# Reading a minibinder interface, side chain by side chain

Our target is the host nuclease inhibitor GamL, from Yersiniaceae.

Target sequence: MNPHMNYDRTEDVQESKAAYQQARNEWIRDKADELAKKWPEQLSTFANPFLRVSLGLYDDESQDAYAEMVEKLCIAQATKQAIDNEWMNGTFREVA

Starting binder: MSPFKRQLFIKAGIGRLLIENLRELAEAIEDEEAREEILREIDEVEEELEDYVREQGLETPKEPEENAEDEIVMIMSKIWEILEKIDRILAAQS

Nothing here is measured: every structure and every effect on binding is a model's prediction.

## Across binder helices 1 and 3

We begin with p.Lys11Leu, p.Ile19Phe and p.Trp80Gln together. Binder Lys11 forms a salt bridge with target Glu68 and touches Met69, while Ile19 has no consistent partner. Binder Trp80 lies against the target's Leu35, Lys38, Trp39, Cys74 and Gln77.

Bearing these substitutions, the binder is predicted to bind less strongly, so the starting design remains our parent, the best design so far. The model cannot place the mutant reliably. Losing a salt bridge or a broad aromatic ring could explain that, but we cannot separate the changes.

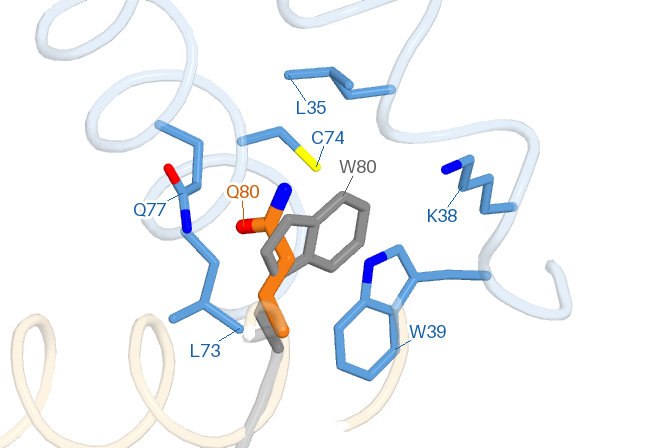
Here p.Trp80Gln is overlaid on the parent's pose, with the old side chain gray, the new one orange, and target residues, including Leu35, Trp39 and Gln77, blue. These views use one predicted model apiece and draw its polar contacts as dashes; the text counts only contacts that most of the models share.

Next comes p.Met76Phe, on helix 3, where the methionine rests on target Met69 and Leu73. Of the two, parent and mutant, the better predicted binder is the mutant, and we carry it forward.

Phe76 keeps the same partners, and a rigid ring may cover this greasy patch better than a flexible chain. Elsewhere, binder Val73 reaches target Met69 as binder Ile14 leaves it, and binder Asn21 gains a hydrogen bond to the backbone of target Phe46.

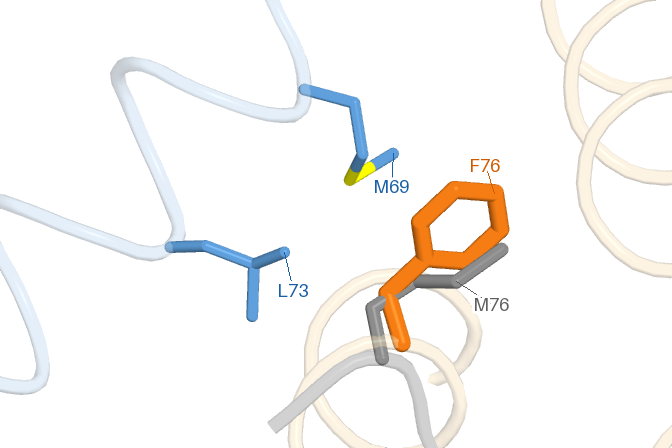
We see p.Met76Phe beside target Met69 and Leu73.

## The middle of helix 1

Now consider p.Ile10Leu. In this parent, the isoleucine sits against target Glu61 and Ser62. The predicted effect on binding is strongly unfavorable, and we keep Ile10.

No dependable bound arrangement emerges. The two side chains are the same size, so the position of the branch may be what matters.

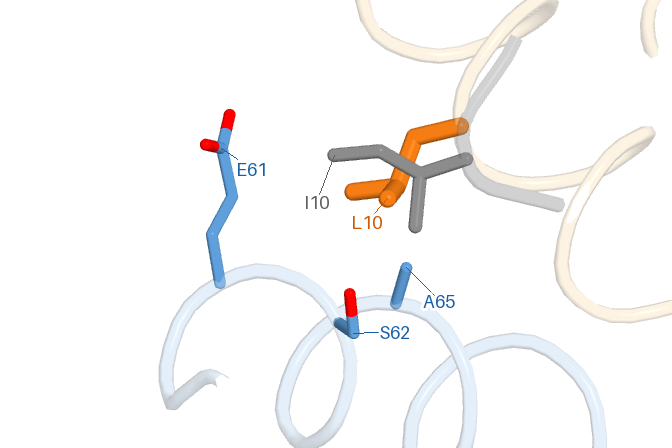
Target Glu61, Ser62 and Ala65 surround p.Ile10Leu.

Two turns along, p.Leu18Gln replaces a leucine that touches the target's Trp39 and Phe46. Applied to this binder, it is predicted to be highly detrimental, and the parent stands.

The mutant's placement is too uncertain to read contacts from. A plausible explanation is that an amide is costly to bury against aromatic rings, which offer little to replace its hydrogen bonds with water.

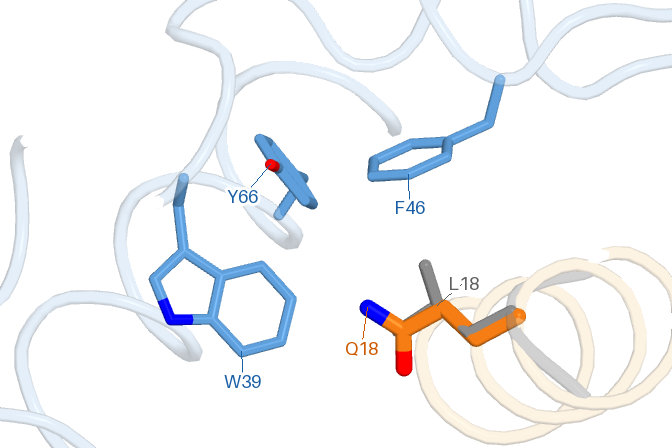
Overlaid on the parent's pose, p.Leu18Gln appears with target Trp39, Phe46 and Tyr66.

We return to the isoleucine beside target Glu61 and Ser62 with p.Ile10Val. This mutant is expected to bind far more loosely than the parent, so we set it aside.

Again we have no trustworthy complex. Valine keeps isoleucine's branch near the backbone but is a carbon shorter, which suggests that branching alone is not enough.

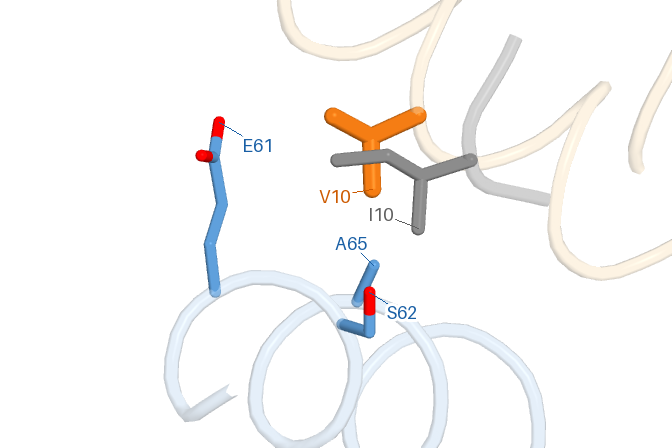
This view shows p.Ile10Val with target Glu61, Ser62 and Ala65.

## Around target Tyr66 and Met69

On helix 3, p.Ile72Leu changes a residue that leans on target Met69. With it introduced, predicted affinity rises, and this mutant becomes the parent.

Leu72 still meets Met69, and binder Val73 loses its contact with target Lys72, so the contacts do not explain the gain. Leucine may fit more closely, or simply sit more comfortably in a helix.

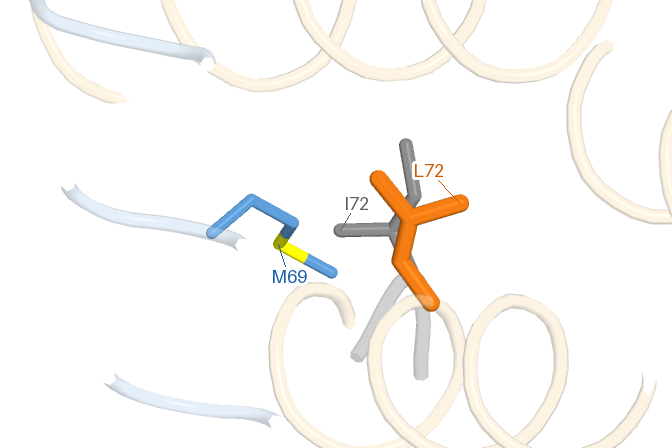
Target Met69 is drawn next to p.Ile72Leu.

What about the same exchange on helix 1, p.Ile14Leu? This isoleucine nestles among target Leu43, Ala65 and Tyr66. Bearing the substitution, the binder is predicted to bind much less strongly, and Ile14 stays.

Leu14 retains those neighbors and even adds target Leu57. An extra contact need not mean a better fit, and I would infer that this site prefers isoleucine's shape.

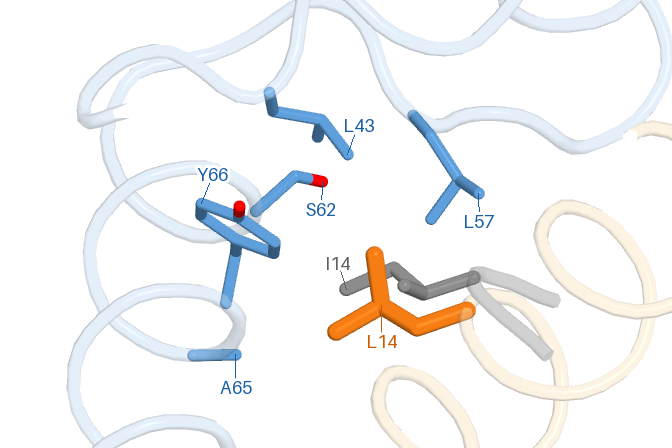
We see p.Ile14Leu among target Leu43, Leu57, Ala65 and Tyr66.

## From the target's Phe46 loop to Glu61

With p.Asn21Glu we replace the asparagine that touches target Phe46 and hydrogen-bonds to its backbone. Between parent and mutant, the model favors the mutant, so Glu21 goes forward.

The glutamate stays against Phe46 and bonds to the backbone of target Ala47 instead. Its longer reach may suit this loop. There are distant shifts too: binder Phe76 picks up target Leu73, binder Trp80 trades target Lys38 for Gln77, and binder Lys11 no longer sits near the like charge of target Lys72.

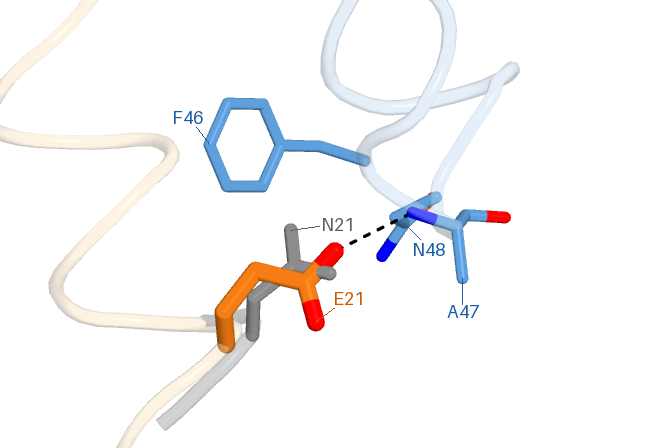
Target Phe46, Ala47 and Asn48 accompany p.Asn21Glu.

Now take p.Ile10Trp, at an isoleucine currently touching target Glu61, Ser62 and Ala65. The computed effect is unfavorable, and the parent is unchanged.

Tryptophan keeps those partners, but binder Arg6 loses its packing and salt bridge with Glu61, perhaps displaced by the ring. Taken with leucine and valine, this suggests a site particular about both size and shape.

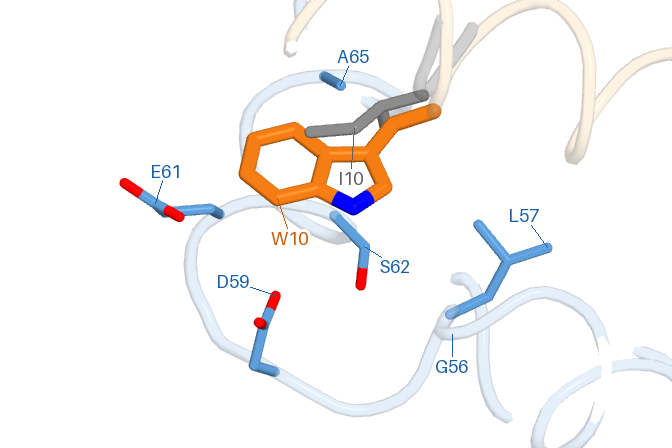
Here p.Ile10Trp is drawn with target residues including Leu57, Glu61, Ser62 and Ala65.

Back at the loop, p.Glu21Ala shortens the side chain that meets target Phe46 and the Ala47 backbone. Applied to this binder, it is predicted to be detrimental, so we retain glutamate.

Alanine only grazes Phe46 and the hydrogen bond is gone. A new contact between binder Leu17 and target Leu43 apparently does not compensate.

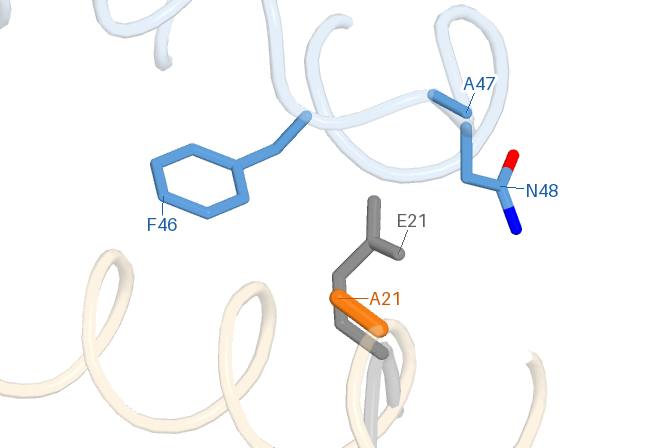
This close-up places p.Glu21Ala by target Phe46, Ala47 and Asn48.

With p.Glu21Phe, that same glutamate, against target Phe46 and bonded to Ala47, becomes an aromatic residue. The model calls this mutant likely looser than the parent, and Glu21 stays.

The ring does rest on Phe46, but it cannot make the hydrogen bond. Among other shifts, binder Trp80 leaves target Leu73 and Cys74. Alanine and phenylalanine together suggest that position 21 benefits from a polar tip as well as packing.

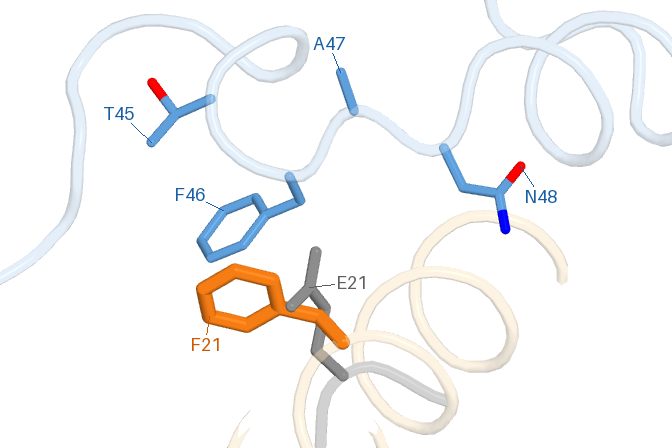
We see p.Glu21Phe alongside target Thr45, Phe46, Ala47 and Asn48.

## Along the target helix from Glu61 to Leu73

The substitution p.Leu72Ile restores the original residue where leucine now contacts target Met69. With it introduced, predicted affinity falls sharply, and we keep Leu72.

Isoleucine scarcely reaches Met69 here. Both directions of this exchange favor leucine, though isoleucine did contact Met69 in the earlier parent, so reach is probably only part of the story.

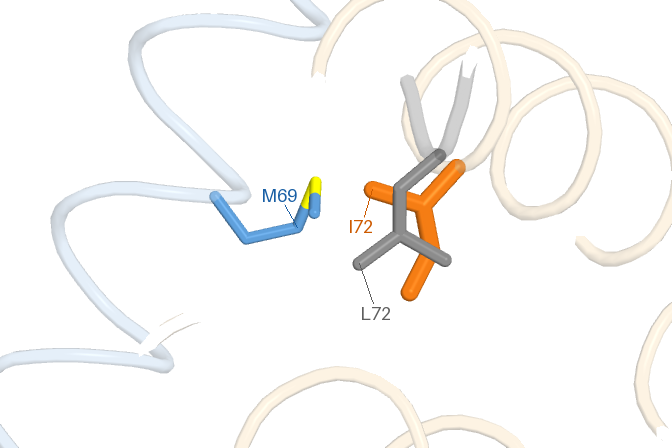
Here p.Leu72Ile is shown with target Met69.

Our next mutant combines p.Arg6Asn, p.Glu24Tyr and p.Phe76Ser. Binder Arg6 forms a salt bridge with target Glu61, Glu24 just brushes target Asn48, and Phe76 covers target Met69 and Leu73. Bearing these substitutions, the binder is predicted to bind far less strongly, and none is kept.

Asn6 hardly meets Glu61, Tyr24 finds no lasting partner, and Ser76 retains only Leu73. Binder Leu72 and Val73 also come off Met69, although Ile14 gains it. The lost salt bridge and the thinner packing are both suspects.

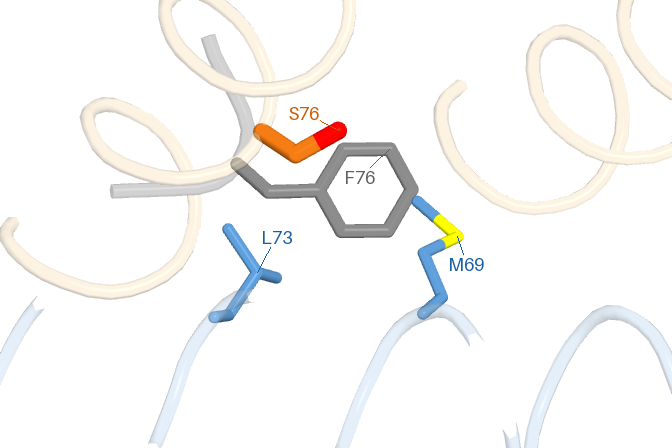
Target Met69 and Leu73 are drawn beside p.Phe76Ser.

Now p.Arg6Gly alone removes the side chain that lies along target Glu61 and pairs with its charge. The predicted effect is strongly unfavorable, so Arg6 remains.

Glycine makes no persistent contact with the target. That supports a role for the salt bridge, although glycine can also destabilize a helix.

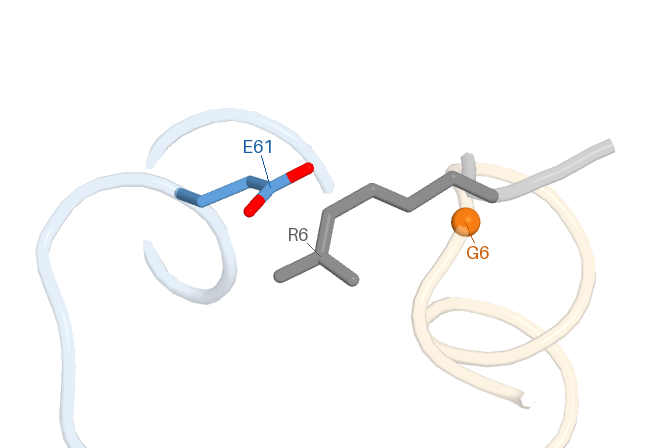
This view shows p.Arg6Gly and target Glu61.

## Around target Trp39, Phe46 and Gln77

Consider p.Leu18His, p.Glu21Tyr and p.Trp80Tyr together. Binder Leu18 touches target Trp39 and Phe46, Glu21 engages target Phe46 and Ala47, and Trp80 spans target Trp39, Leu73, Cys74 and Gln77. Of parent and mutant, the better predicted binder is the parent by a wide margin, and we stay with it.

The model finds no convincing placement for the mutant. Disturbed packing around the target's aromatic rings is a reasonable guess, but we cannot blame any single substitution.

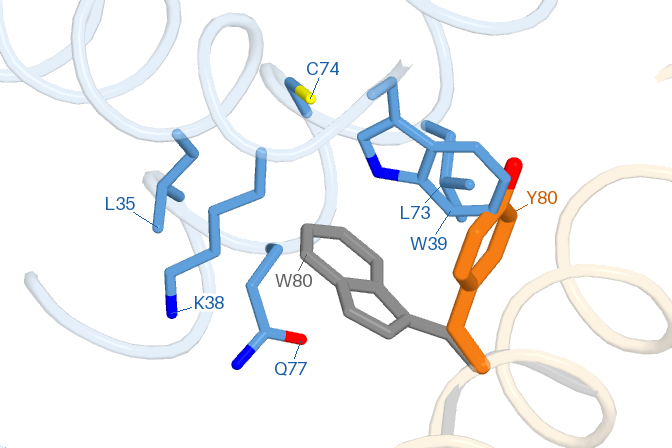
Superimposed on the parent's pose, p.Trp80Tyr appears with target residues including Trp39, Leu73, Cys74 and Gln77.

Another combination is p.Arg16Glu, p.Leu17Ile and p.Ser77Leu. Binder Arg16 rests on target Leu55, Leu17 sits among target Phe46, Leu51, Arg52 and Leu57, and Ser77 only skims target Leu73. Applied to this binder, the set is predicted to be beneficial, and the mutant becomes our parent.

Glu16 has no regular partner, while Ile17 keeps leucine's neighbors and takes over Leu55. Leu77 lies against target Leu73 and Gln77. Elsewhere, binder Trp80 gains target Leu35, and binder Ile14 loses target Leu57. Broader hydrophobic coverage may explain the result, but the credit belongs to the set.

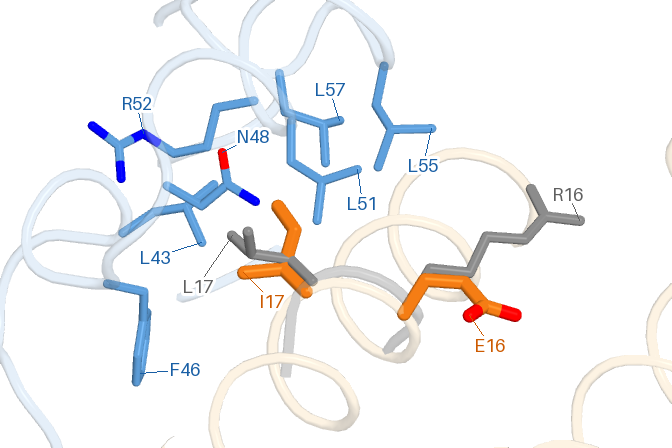
We see p.Leu17Ile and p.Arg16Glu with target residues including Phe46, Leu51, Arg52, Leu55 and Leu57.

With p.Leu77Val, we change the leucine that now meets target Leu73 and Gln77. Once it is introduced, modelled affinity falls, and Leu77 stays.

Valine touches the same residues, and binder Gln7 even gains a hydrogen bond to target Glu61, so the contacts leave the drop unexplained. Valine's shorter reach or weaker preference for helices may be responsible.

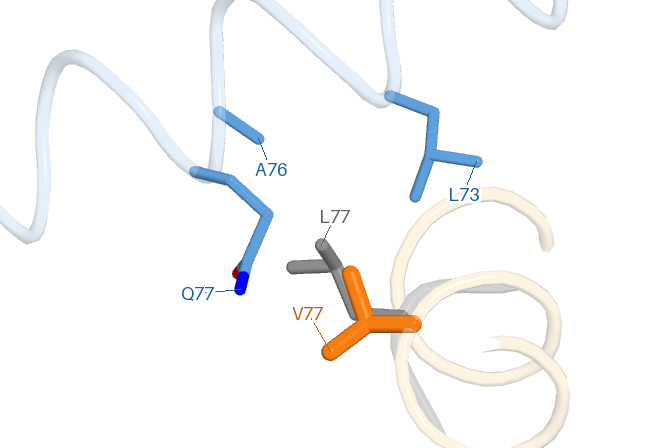
Target Leu73, Ala76 and Gln77 are shown around p.Leu77Val.

## The whole interface

The best design of the series carries p.Arg16Glu, p.Leu17Ile, p.Asn21Glu, p.Ile72Leu, p.Met76Phe and p.Ser77Leu. It is predicted to bind far better than the start, and its interface is modelled with confidence.

Final binder: MSPFKRQLFIKAGIGEILIEELRELAEAIEDEEAREEILREIDEVEEELEDYVREQGLETPKEPEENAEDELVMIFLKIWEILEKIDRILAAQS

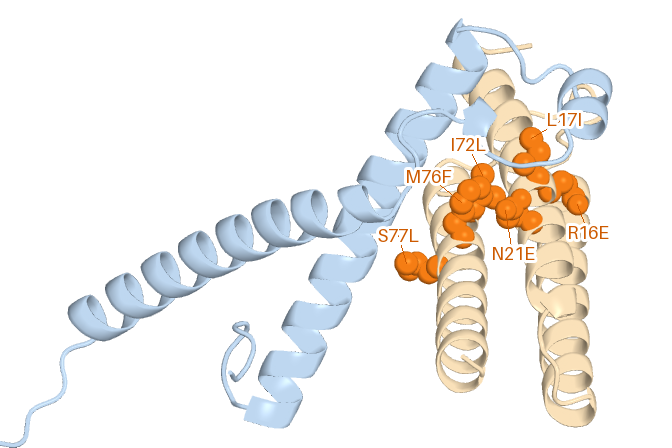
The final complex shows the target in pale blue and the binder in pale orange, with side chains that differ from the start as orange spheres.

So what does this target want? On binder helix 1, the predictions favor arginine at 6, opposite target Glu61, followed by a hydrophobic stripe. That means isoleucine at 10 and 14 near target Ala65, an aliphatic residue at 17 among the target's leucines, and leucine at 18 against target Trp39 and Phe46. At 21 they favor glutamate beside Phe46, although its backbone hydrogen bond is not seen in the final model.

On helix 3, they favor leucine at 72, phenylalanine at 76 and leucine at 77, covering target Met69 and Leu73. The final design also keeps Trp80 against target Trp39, and salt bridges from binder Lys11 and Glu69 to target Glu68 and Lys72, respectively, though no mutant tests these alone.

The predictions argue against a polar residue at 18, against removing the arginine at 6, and against alanine or phenylalanine at 21. They also warn us not to treat leucine, isoleucine and valine as interchangeable: positions 10 and 14 prefer isoleucine to leucine, position 72 prefers the reverse, and valine falls short at both 10 and 77.